# Variants of a minibinder against a YecA family protein

The target is a YecA family protein from Metallibacterium.

Target sequence: MTTAPDHPALSQALNAARAPVSASELHGSITALASALAPEQAMRELDAQLEDVAGSAADALRDLARACMRDTQRALGDPDLSYVPLLPEGEAPLPDQAVALVDFCRGFLEGLGLAGVGAGQRLPAEVDEVLRAFAELGAGPVMLDDDAGDLEALTELIEFVRVGVMLVHAELGVDVDRAST

Starting binder sequence: MSLVDFTMRILELLVELLRRLLARTRKELEGADEGDPGVRHIRKFMEVAEELIAQFERKIEEVKKKKAQ

Predicted starting complex, target first:
Amino acid sequence: MTTAPDHPALSQALNAARAPVSASELHGSITALASALAPEQAMRELDAQLEDVAGSAADALRDLARACMRDTQRALGDPDLSYVPLLPEGEAPLPDQAVALVDFCRGFLEGLGLAGVGAGQRLPAEVDEVLRAFAELGAGPVMLDDDAGDLEALTELIEFVRVGVMLVHAELGVDVDRAST
Amino acid sequence: MSLVDFTMRILELLVELLRRLLARTRKELEGADEGDPGVRHIRKFMEVAEELIAQFERKIEEVKKKKAQ
């Protein structure tokens, strides 16, 4: 039984499989699928996302990604709010952490698109506002100045992304069936 | 826009969104069975959200004070 990866383990598996996405970007997409889709459907979409990965390392990557999905689904439902985006460890250089957060936000928005979220443009205002902020982050208009305060600000921004994801998950669970299907 | 300025704007947004969510959730819990594990789950979420709001408001105030100096 494969346990959920941390950021280095998932990065290593992606590199070994020569997959063209970062661990944080993949976790963003996994999180979006877990937030927007029933558990079995989210797993099928993840499998589809990884079906073109070939070679001897591909099975190991798929196993870790599936374990990551299961843990993400568990964490989003956790009453102790234990969900955390997969990001480089806190000792990593500040620019690497910032790039990973941007990657996560981009992956999250792409994953919501894969799940069909926003196609009808009938999102709750709160979700729309969070996603707009994520899009602003993912587009990269915010620049690191390498100032002493940037670490503290990045820490708060990571917390915003964590809490924003949980807010989106809570709201989409109510709105996923807003139209008869 | 600096990272600090962007982050402060984003924290103000989060405080507003958490307040809206809390108000809606309190209304949904009116008359709920307090022994229900799901109700306890939601109340724990609300406690964490209130703590986050207080933390973010304190941080926003600290940054505004620093800028006014």

Every structure and binding outcome here is a computed prediction, not a measurement.

## Design 1

The starting binder is the first template, the best design so far. Its F6, in helix 1, rests on target E136, L137 and L157, while K59, in helix 2, forms a salt bridge with target E152. What does F6M + K59R do?

Result: It scores about level with the template, which stays. M6 keeps only target E136, while R59 bridges to target E152 and E156. Loss and gain may cancel, or neither swap may matter much.

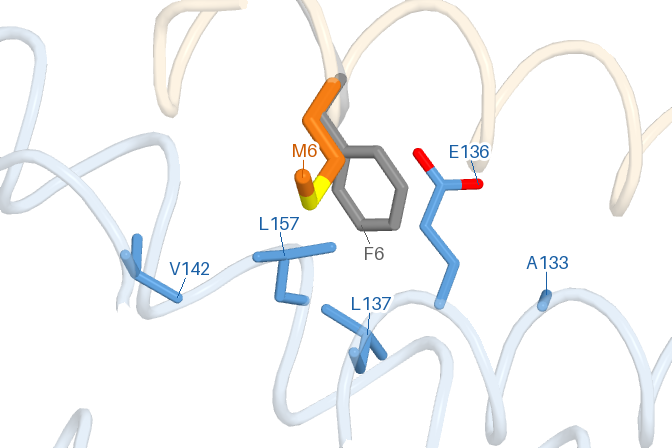
F6M beside target E136, L137 and L157, with the old side chain gray, the new one orange and target residues blue. Throughout, dashed lines are the polar contacts of just the one model drawn; the text goes by what most predictions agree on, which may be fewer bonds.

## Design 2

Binder R24, in helix 1, forms salt bridges with target E126 and E171. How does R24P fare?

Result: The design roughly ties the template and is set aside. P24 has no lasting hold on the target, while binder L21 now meets target L167. The salt bridges appear dispensable here.

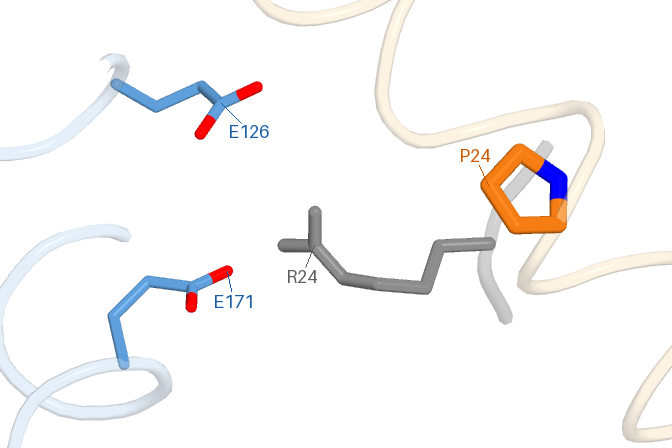
R24P with target E126 and E171.

## Design 3

In helix 1, binder L14 lies against target F160 and V163. What follows from L14F?

Result: This design scores above the template and replaces it. F14 keeps the same partners, and binder M1 and L3 gain backbone hydrogen bonds with target M143, although some helix 1 contacts disappear. The larger aromatic side chain probably fills this hydrophobic patch better and may shift how the helix sits.

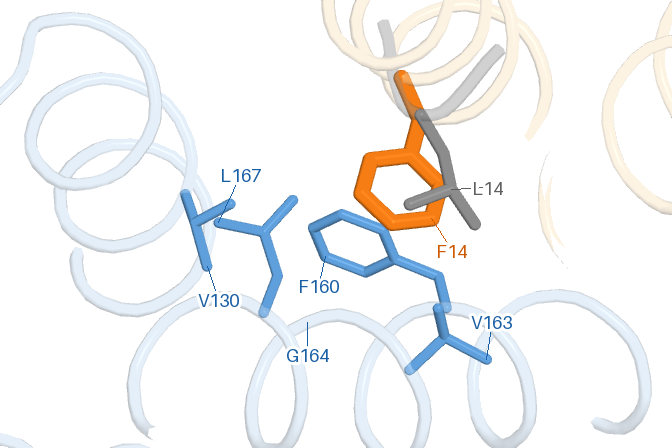
L14F among target V130, F160, V163 and G164.

## Design 4

Binder R9, in helix 1, pairs its charge with target E136. Where does R9H land?

Result: It scores about the same, so R9 stays. H9 only grazes target E136. Histidine is shorter and mostly uncharged, which suggests that the lost salt bridge contributes little.

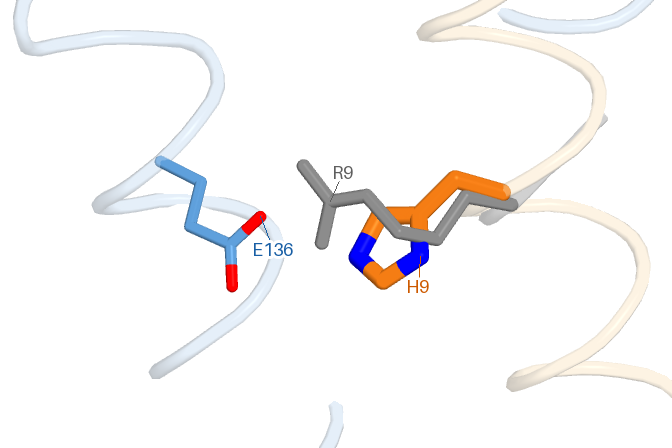
R9H with target E136.

## Design 5

The template's F14 sits on target F160 and V163. What happens with F14E?

Result: The design scores below the template, and F14 is kept. E14 touches the same residues and hydrogen-bonds to the backbone of target G164, but the binder's backbone bonds to target M143 vanish. Placing a charge in a hydrophobic patch likely costs more than the new bond repays.

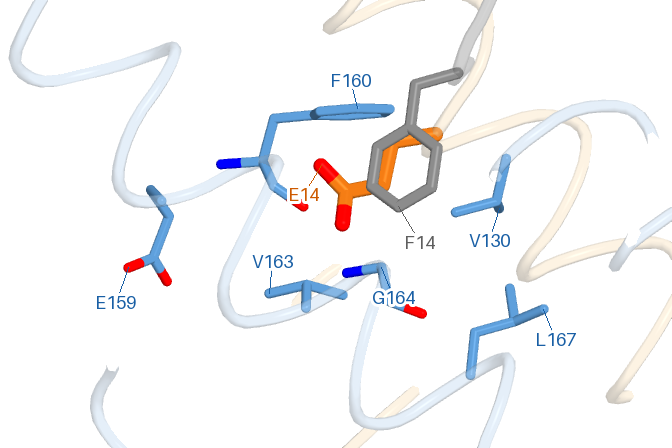
F14E among target F160, V163 and G164.

## Design 6

Binder F56, in helix 2, leans on target E156. How does F56H compare?

Result: It scores far below the template and is dropped. H56 hardly reaches target E156, and binder Q55 loses its hydrogen bond to that residue, though binder K59 gains a salt bridge there. A smaller, more polar ring may weaken local packing, but these contacts alone do not explain so large a fall.

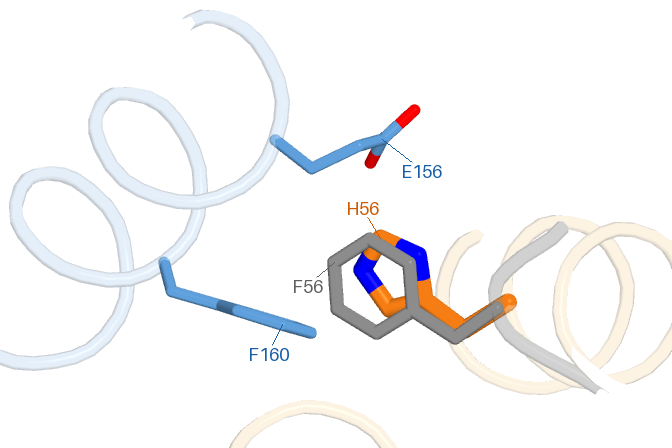
F56H with target E156 and F160.

## Design 7

Binder L21, in helix 1, touches target L167. What is the effect of L21W?

Result: Scoring far above the template, this design takes its place. W21 keeps target L167, lies against target E171 and hydrogen-bonds to it. Elsewhere, binder R20, H41 and F45 gain contacts with target E126, D78 and M166, respectively. Tryptophan plausibly suits this boundary between nonpolar and acidic surface, offering a broad ring to one and an NH donor to the other.

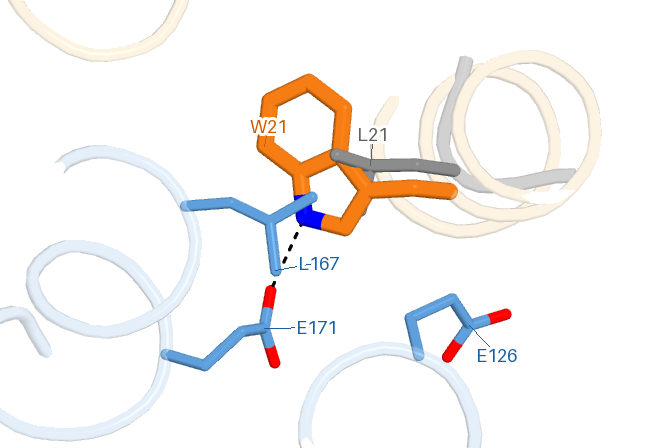
L21W with target E126, L167 and E171.

## Design 8

Binder L13, in helix 1, has no stable target partner, while F45, in helix 2, contacts target L81, V163, M166 and L167. What comes of L13D + F45L?

Result: The pair scores above the template and is carried forward. D13 also stays off the target, and L45 retains only target L81 and M166. Contacts are lost, so they do not explain the gain. Aspartate may suit an exposed position, or leucine may fit more easily, but neither swap can be credited alone.

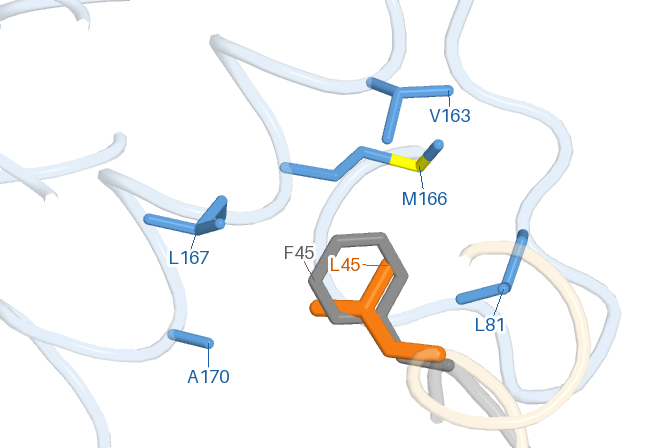
F45L among target L81, V163, M166 and L167.

## Design 9

Binder V4, early in helix 1, touches target G149. Binder K59 bridges to target E152 and lies along E156. How does V4I + K59W perform?

Result: It scores on a par with the template, which is retained. I4 still meets target G149, and W59 rests on target A153 and E156. The added packing may offset the missing salt bridge.

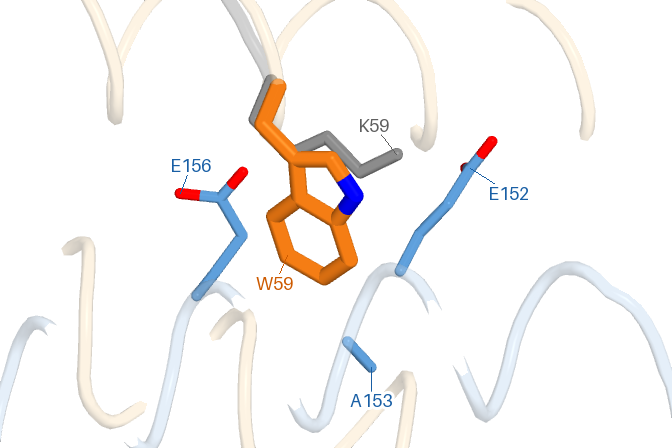
K59W with target E152, A153 and E156.

## Design 10

Binder R9 bridges to target E136, and binder L52, in helix 2, contacts target E159 and V163. What does R9E + L52A do?

Result: The design scores about even and is not adopted. E9 makes no consistent target contact, and A52 merely brushes target V163. Neither original side chain seems essential to predicted binding.

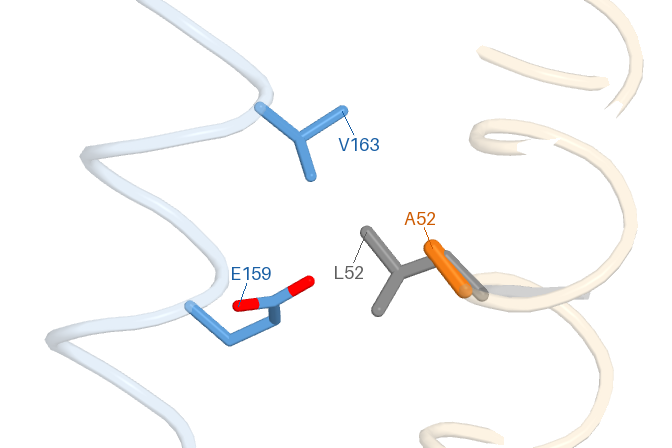
L52A with target E159 and V163.

## Design 11

In helix 2, binder H41 rests on target G77, and binder I42 just skims target A170. Where does H41K + I42M rank?

Result: It scores alongside the template, leaving it in place. K41 contacts target G77, P79 and L81 and hydrogen-bonds to the backbone of target L76, while M42 settles against target A170. These flexible side chains may lose as much by becoming ordered as they gain through contact.

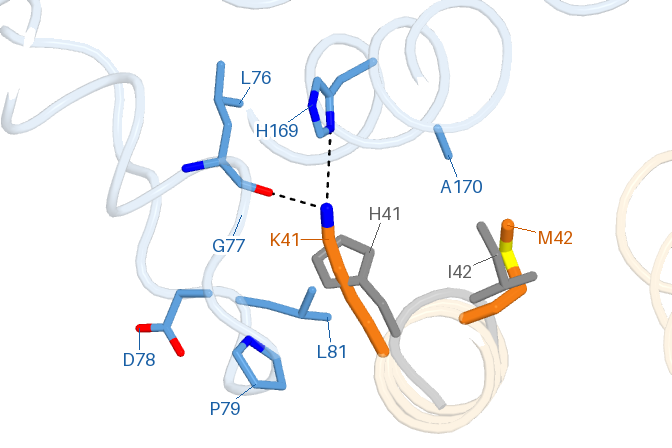
H41K + I42M near target L76, G77, P79, L81 and A170.

## Design 12

The template still has R9 paired with target E136. How does R9E fare alone?

Result: It scores much like the template, and R9 remains. E9 loses its hold on the target, while binder L17 picks up target V130. With both histidine and a reversed charge tolerated, this salt bridge looks optional, perhaps because water screens it.

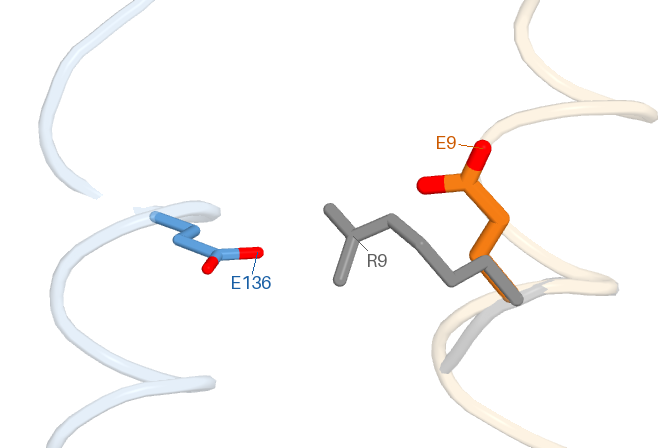
R9E with target E136.

## Design 13

Binder L45 touches target L81 and M166, and binder F56 now lies against target E156 and F160. What follows from L45I + F56D?

Result: This pair scores below the template and is discarded. I45 keeps only target M166, D56 puts a negative charge near target E156, and binder Q55 loses its hydrogen bond there. As in design 6, losing the nonpolar ring is a likely cause, here with repulsion added, though L45I may contribute.

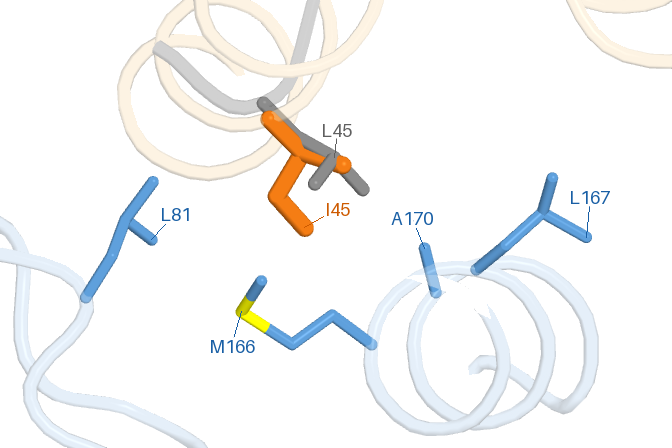
L45I among target L81, M166, L167 and A170.

## Design 14

Near the start of helix 1, binder L3 nestles among target V142, L144, D150 and A153. What happens with L3W?

Result: The design scores about level, so L3 is kept. W3 holds on to target L144 and D150 and trades the other partners for target A98 and L157. This site beside a target loop seems to accept extra bulk without rewarding it.

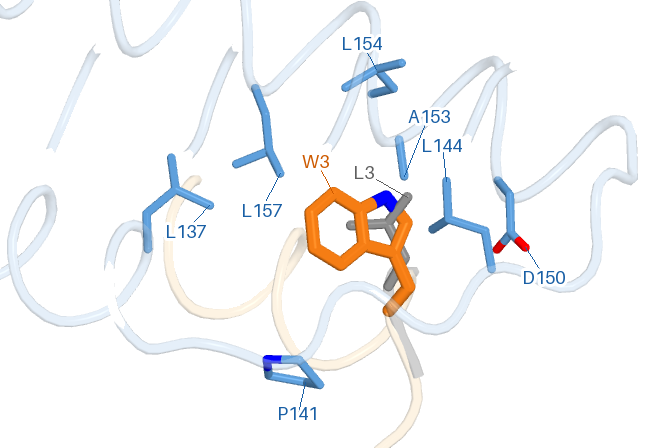
L3W among target L144, D150, A153 and L157.

## Design 15

Binder L52 meets target E159 and V163 from within helix 2. How does L52P compare?

Result: It scores below the template, which stands. P52 still touches target V163. Since alanine is tolerated here in design 10, a shorter side chain is an unlikely explanation. Proline lacks a backbone NH and probably distorts this stretch of helix.

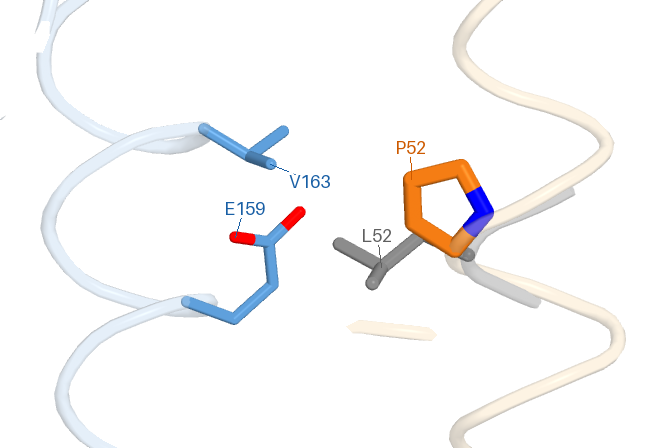
L52P with target E159 and V163.

## Design 16

Binder R20, in helix 1, forms a salt bridge with target E129. What is the effect of R20H?

Result: The two designs score about the same, and the template is unchanged. H20 loses the bridge and makes only glancing contact with target E126, suggesting another charge pair of little weight.

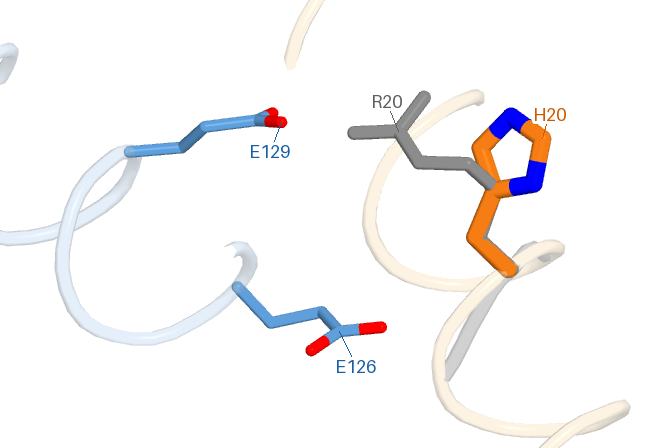
R20H with target E126 and E129.

## What this target wants

The best overall is design 8, which carries L13D + L14F + L21W + F45L and scores far above the start, with a confidently predicted interface.

Final sequence: MSLVDFTMRILEDFVELLRRWLARTRKELEGADEGDPGVRHIRKLMEVAEELIAQFERKIEEVKKKKAQ

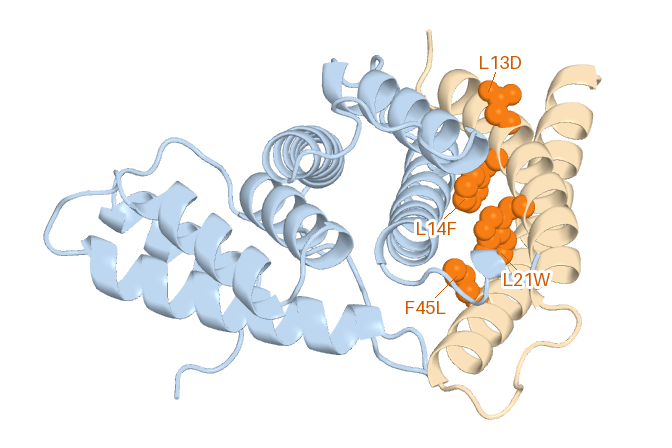
The final complex, with the target pale blue, the binder pale orange and side chains that differ from the start as orange spheres.

The predictions favor aromatic side chains at three binder positions. F14 covers the hydrophobic patch around target F160 and V163, W21 spans target L167 and E171 with packing and a hydrogen bond, and F56 lies on target E156 and F160. Nonpolar binder L3, F6 and I10 extend the interface along helix 1, while L45 and V48 meet target L81. Binder D13 and L45 are supported only as a pair.

Although the site is rich in acidic residues, the salt bridges from binder R9, R20 and R24 can each be removed with little predicted effect. Extra bulk at binder position 3 or added contacts at 41 and 42 bring no clear benefit. The predictions disfavor a negative charge at binder position 14, a polar replacement for F56, and proline at 52.